Tuning a minibinder against a Marinococcus DUF3219 protein

The target is a DUF3219 domain-containing protein from Marinococcus, or possibly one domain of it: MIYIDSRAFQEETLRRYDRTEEGKQLVEFTFLVTHEEYHDVTVLLYENDFNVQVGESEPFQAEILQYSTDTVNLYEPGSRSRYTLALIEKLTEEPQLFG

The starting design is a minibinder of 86 residues: SAEARRLARRAIRRSRRRIRRAARRFRGRPQPLLPLVIDKNGNEIIADIQVLSVEGDEARLQIRLMNKKTGEPYGPPQEVTVNLNQ

Predicted complex (target, then binder):
Amino acid sequence: MIYIDSRAFQEETLRRYDRTEEGKQLVEFTFLVTHEEYHDVTVLLYENDFNVQVGESEPFQAEILQYSTDTVNLYEPGSRSRYTLALIEKLTEEPQLFG
Amino acid sequence: SAEARRLARRAIRRSRRRIRRAARRFRGRPQPLLPLVIDKNGNEIIADIQVLSVEGDEARLQIRLMNKKTGEPYGPPQEVTVNLNQ
Repeated sequence: MIYIDSRAFQEETLRRYDRTEEGKQLVEFTFLVTHEEYHDVTVLLYENDFNVQVGESEPFQAEILQYSTDTVNLYEPGSRSRYTLALIEKLTEEPQLFG
Repeated sequence: SAEARRLARRAIRRSRRRIRRAARRFRGRPQPLLPLVIDKNGNEIIADIQVLSVEGDEARLQIRLMNKKTGEPYGPPQEVTVNLNQ
């Protein structure tokens, strides 16, 4: 289970969950989005600023590194689309602006 | 409708650099973009733009417009071909 801003996503496949060479958390996973979920997921991704928790691990703040979908038209009732979403940790340190 | 086509063209214009980048990195998989545009009544519309194919200097796009607040579609899905050098 992967949580993005308290919304629970059941991953199909957890492709990657590790740190980059720069030390940033990186999670990449696939999940299904239904016709009924299309609006909420689209708005969530549009905002592009997430608190992410993978299972019971420590949460981290992230943005989209990359995502892709299949070509399914989610406006069709009964449809489902597979999303592949890669999220990367944002810098948690604000340099000189906070003392 | 005419407004839906206008919004799609505006969304493409607002995203031209990102569309060009997505098209140059195209590997046969859709690479969605989600620019925001405002309709004539002030409604916020998310344009779900996907690059479907790239041939030479042209990219074929699929565009689905969504009212951000209500989730309602703004017309049917559109297919638009754009020239990447413009």

The site on the target combines a helical face (Y38, H39, T42, V43, L45 and Y46), a strand around Q66 to T69, and the loop that follows it to Y75. Three binder strands and their neighboring loops cover this surface. The binder's L34, L36, I46 and M66 rest on the helix, P32 lies against the strand, and R64 and P73 meet the loop.

No binding measurements enter into this account; every structure and outcome is a computed prediction. Each mutant carries substitutions in the binder and is compared with the parent, the best design up to that point.

The first mutant pairs D48E with Q50M, and the predicted consequence for complex formation is a gain. Both sit on the binder's second strand. The longer glutamate keeps the hydrogen bond to target Y38, while methionine trades a hydrogen bond to target T69 for a glancing contact. Elsewhere, binder P30 gains a backbone hydrogen bond with T69, and binder P32 shifts from target S68 to T69. Better seating along the target strand may explain the gain, though this mutant cannot apportion the credit. Both substitutions carry forward.

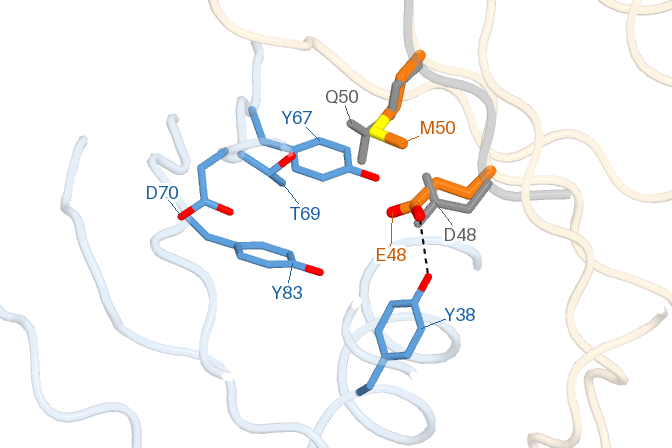
D48E and Q50M with target Y38, Y67, T69, D70 and Y83; old side chains are gray, new ones orange and target residues blue. Here and below, any dashes link polar atoms that lie close in one sampled model; the text follows the consensus of the predictions, so the two can differ.

For P30E, the predicted verdict is an impaired binder. The proline, in the loop before the first strand, pairs its backbone with target T69 and leans on T71. Glutamate only grazes target Y67 and S68, and binder R29 ends up near the like-charged target R15. Proline's rigidity may help hold this loop in register, and the parent keeps it.

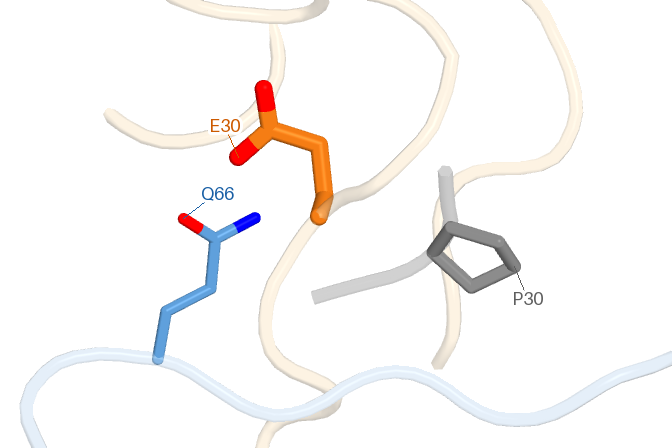
P30E near target Q66, with the old binder overlaid on the new pose.

Between the parent and the I46M mutant, the better predicted binder is the parent, by a wide margin. Either side chain reaches from the second strand to target T42, V43 and Y46. The binder's backbone gains hydrogen bonds to Y46, but its R29 and R64 lose theirs to target S68 and T71, respectively. Stiff, branched isoleucine plausibly sets the sheet on the helix more precisely than flexible methionine does.

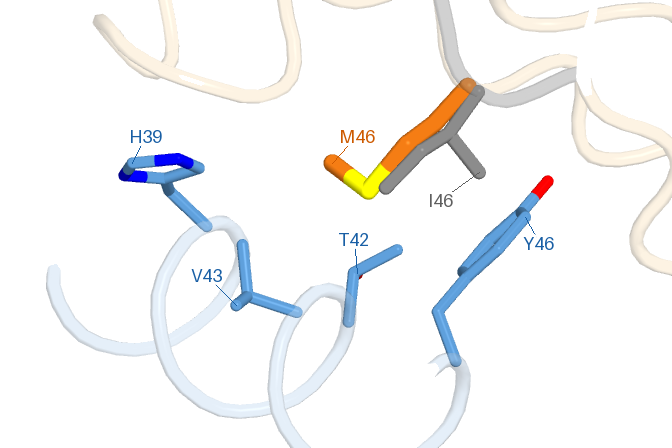
I46M against target H39, T42, V43 and Y46.

With P77V, the binder is expected to bind less readily. This loop position just brushes target N73 as either proline or valine, so the contacts do not explain the loss. The proline stays.

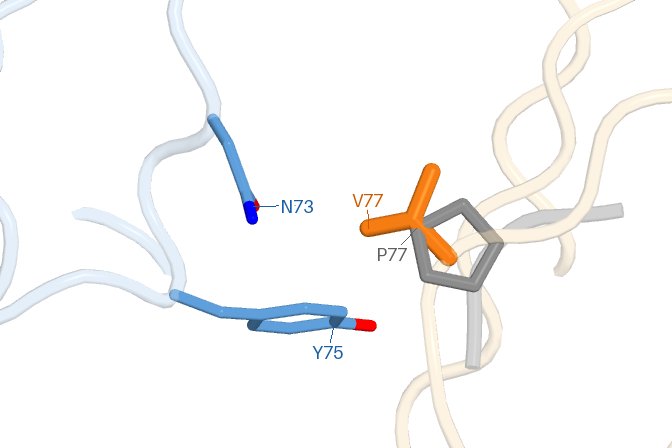
P77V beside target N73 and Y75.

The R64Y mutant's predicted affinity sinks far below the parent's. From the third strand, arginine donates hydrogen bonds to the backbone of target T71 and V72 and lies against N73. Tyrosine gives up those bonds and rests on N73 and Y75, while target Y75 loses binder M66 and picks up binder P77. This rearrangement around the target loop may be the cost, though which part of it matters is unclear. The parent is unchanged.

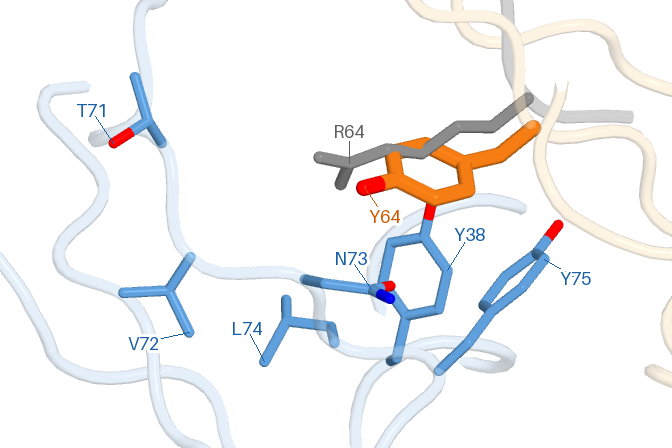
R64Y with target Y38 and the loop from T71 to Y75.

For P73K, the computed binding outlook is strongly negative. Lysine still meets target Y75 from this loop position, but binder M66 loses touch with that ring, and binder R64 moves onto it at the expense of target T71 and N73. Proline both restrains a backbone and offers a compact surface to an aromatic ring, which a long, mobile side chain probably cannot match. P73 is kept.

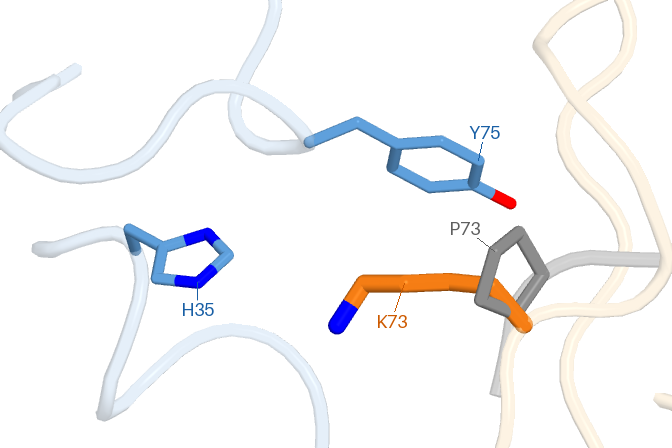
P73K near target H35 and Y75.

P76E makes no appreciable difference to predicted complex formation. Neither residue at this loop position holds a lasting contact with the target, which may be why the added charge is tolerated. Binder L34 picks up target Y67 without evident benefit, and the parent stands.

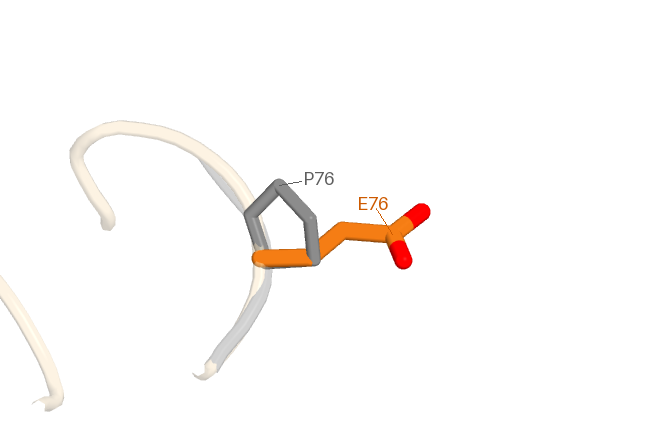
P76E, with no target residue near enough to draw.

The modelled verdict on P35A is an improved binder. This first-strand proline has no stable contact with the target, and alanine only skims target Y46. Farther away, binder K68 gains contact with target V43 and the backbone of binder G71 bonds to target Y75, although binder R29 loses its bond to target S68. Proline lacks an amide hydrogen and often distorts strands, so the benefit may come from a more regular sheet. This mutant becomes the parent.

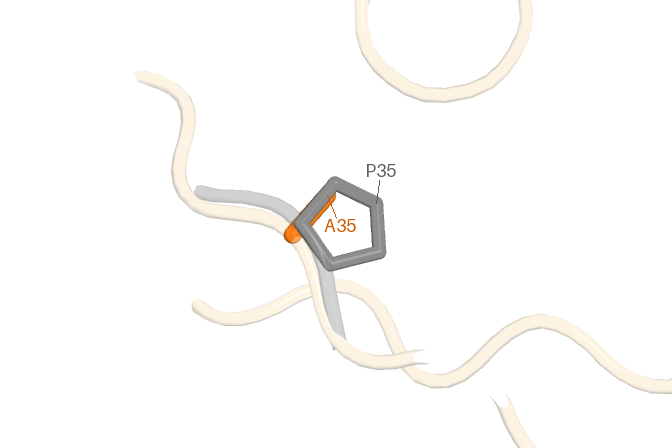
P35A, shown without target residues because none lies close enough.

Set against a mutant carrying L34F and P73F, the parent is predicted to be much the better binder. On the first strand, F34 keeps leucine's contacts with target T42, L45 and Y46 and adds Y67. In the loop, F73 keeps target Y75 and adds H35 and Y38. Yet binder R64 loses its hold on target V72 and N73, and binder K68 leaves target V43. The larger rings may displace their neighbors, though neither can be blamed alone. Both are dropped.

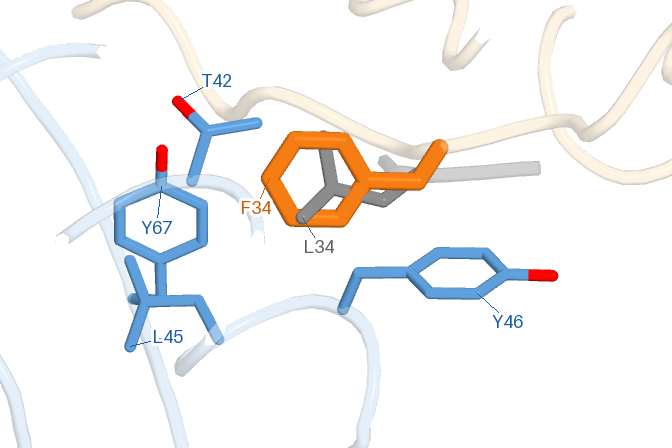
L34F among target T42, L45, Y46 and Y67.

With M50Q, which restores the starting residue, the binder is predicted to engage the target less readily. Both side chains make only light contact with target T69, but hydrogen bonds from binder R64 to target V72 and from binder G71 to target Y75 disappear. This isolates half of the first mutant and suggests that methionine contributes in its own right, perhaps indirectly. M50 stays.

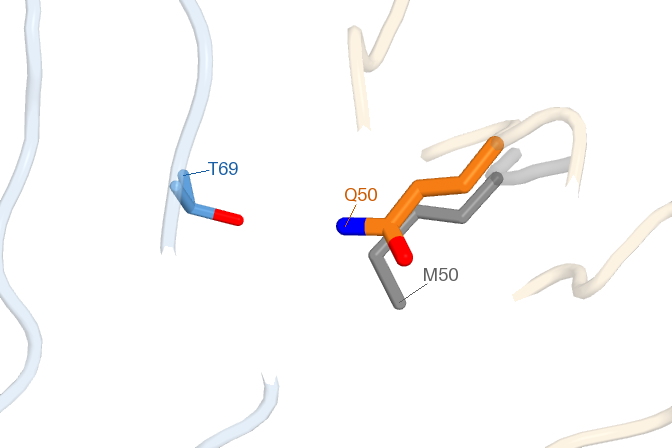
M50Q next to target T69.

The K69Y mutant's computed affinity falls well below the parent's. Lysine and tyrosine alike sit in a loop at the fringe of target H39, and the bond between binder G71 and target Y75 is lost. The loop may be disturbed, but so small a contact change hardly explains so large a drop. The lysine remains.

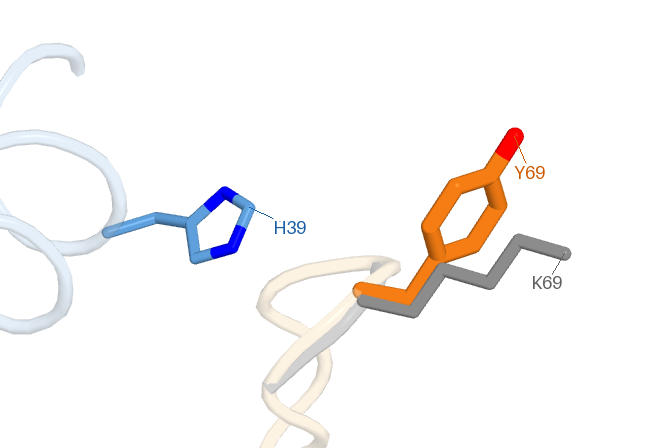
K69Y next to target H39.

For E48L together with K69R, the predicted outlook is negative. Leucine cannot make glutamate's hydrogen bond to target Y38 and merely grazes Y38 and Y67. Arginine stays as marginal to target H39 as lysine is, and binder G71 again loses target Y75. Taking a polar partner from the tyrosine is a plausible cause, but the two substitutions are not separated, and neither is kept.

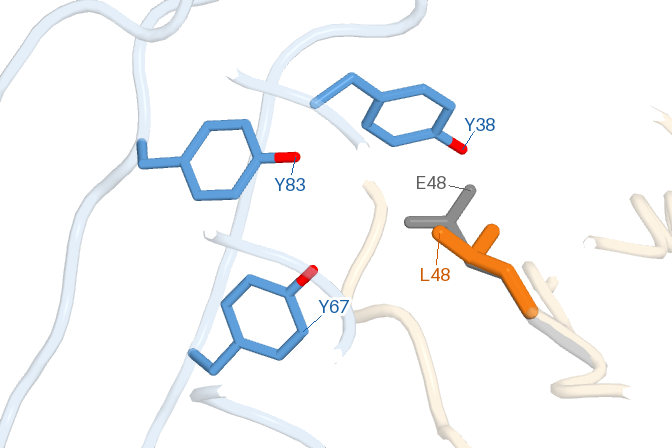
E48L with target Y38, Y67 and Y83.

Combining M66Y and T70A brings a large predicted loss in complex formation. In the parent, M66 on the third strand nestles among target Y38, H39, T42 and Y75, while the binder's loop residue T70 only brushes H39. The mutant cannot be placed reliably on the target, so there are no new contacts to read. Tyrosine may be too bulky for methionine's niche, though T70A could also contribute. The parent stands.

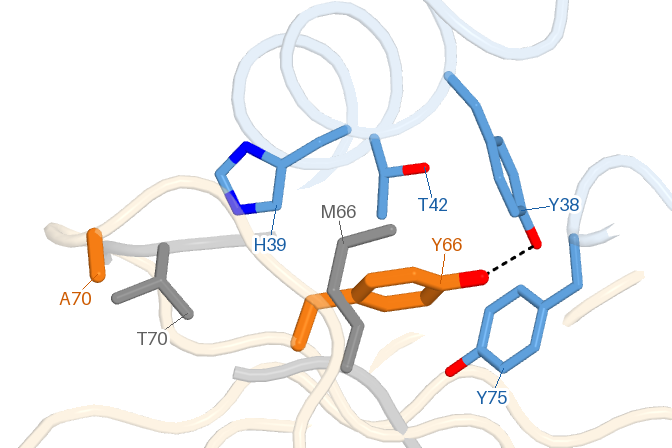
M66Y and T70A with target Y38, H39, T42 and Y75.

On P32N, the computed verdict is a better binder. Proline in the first strand simply rests against target Y67 and T69. Asparagine pairs its backbone with Y67, contacts S68 as well, and hydrogen bonds to T69, including its backbone. Binder R25, P30 and Q31 gain bonds to target L65, S68 and Q66, respectively, while losses include P30's bond to T69 and binder K68's salt bridge to target E47. A free backbone amide and a short polar side chain seem well suited to this strand. P32N joins the parent.

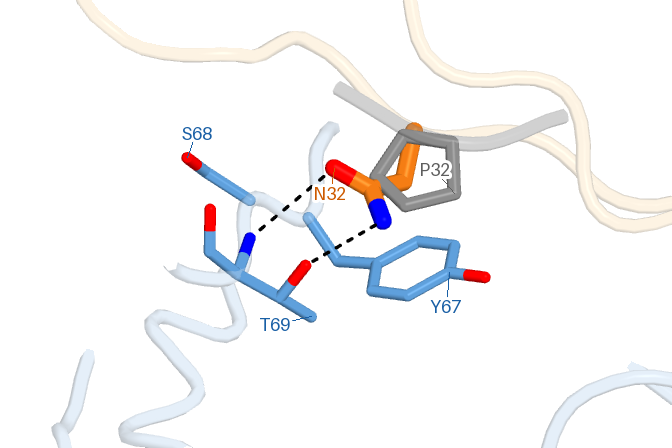
P32N along target Y67, S68 and T69.

Of the parent and the L65V mutant, neither is predicted to bind clearly better. Leucine on the third strand has little contact with target Y75, whereas valine makes a backbone hydrogen bond to it. That bond needs no particular side chain, and leucine makes it in the starting design. L65 stays.

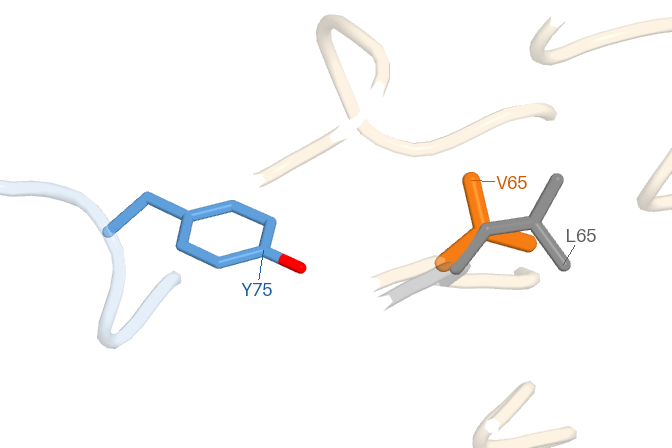
L65V near target Y75.

With Q31E, the binder is expected to bind about as before. Glutamate has nearly glutamine's shape, and from the first strand it likewise lies against target Q66 and hydrogen bonds to it. Binder R25, P30 and M50 lose contacts at little apparent cost. The substitution is not carried forward.

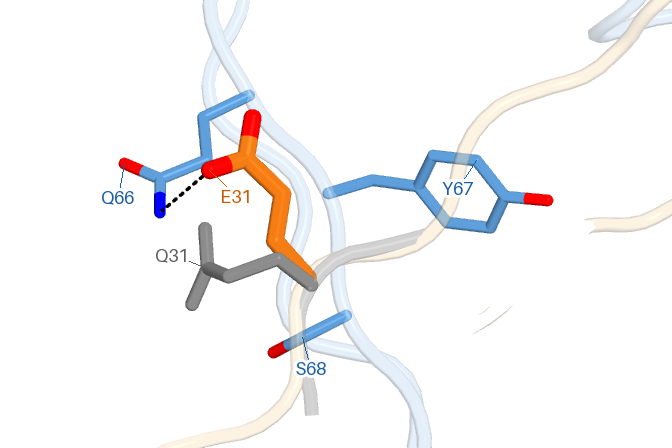
Q31E beside target Q66, Y67 and S68.

A mutant with L36M and R64W has a predicted affinity roughly level with the parent's. Methionine preserves the first strand's contact with target Y46. Tryptophan exchanges arginine's bonds to the backbone of target T71 and V72 for contact with N73 and Y75, while binder K68 leaves target Y46 and regains E47. Arginine's bonds thus appear replaceable here. The contrast with R64Y could reflect the larger ring, the accompanying L36M or the changed parent. Neither substitution is adopted.

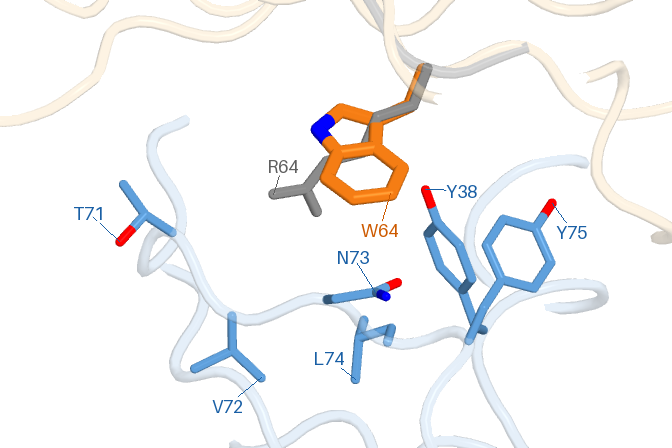
R64W with target Y38 and loop residues T71 to Y75.

The best design overall carries P32N, P35A, D48E and Q50M, and is predicted to bind far better than the start: SAEARRLARRAIRRSRRRIRRAARRFRGRPQNLLALVIDKNGNEIIAEIMVLSVEGDEARLQIRLMNKKTGEPYGPPQEVTVNLNQ

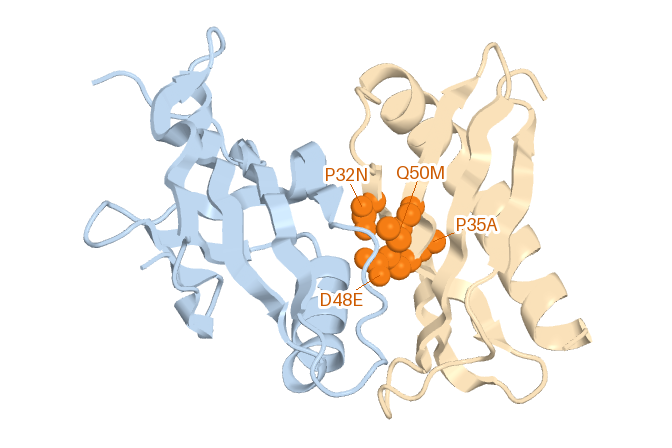
The final complex, with the target pale blue, the binder pale orange and side chains that differ from the start as orange spheres.

Against the target's helix, the predictions favor medium-sized hydrophobic side chains: binder L34, L36, I46 and M66 covering the face from Y38 to Y46. Shape seems to count, since even methionine is a poor replacement for I46. Beside this patch they favor M50 over glutamine, and a hydrogen bond acceptor at binder position 48, where glutamate ends up reaching target Y38 and Y67.

Along the target's strand, they favor backbone pairing and polar contacts, supplied by binder N32 with glutamine or glutamate at position 31. At the target's loop, they favor binder P73 against Y75 and binder R64 on the backbone of T71 and V72, although tryptophan is tolerated there alongside L36M.

The predictions also sort the binder's prolines by location. Those in the first strand, at 32 and 35, are better replaced, while those in loops at 30, 73 and 77 are better kept, and P76 can become glutamate with little effect. Finally, they argue against adding aromatic bulk just to make more contact: R64Y, K69Y, L34F with P73F, and M66Y with T70A are all expected to weaken binding sharply.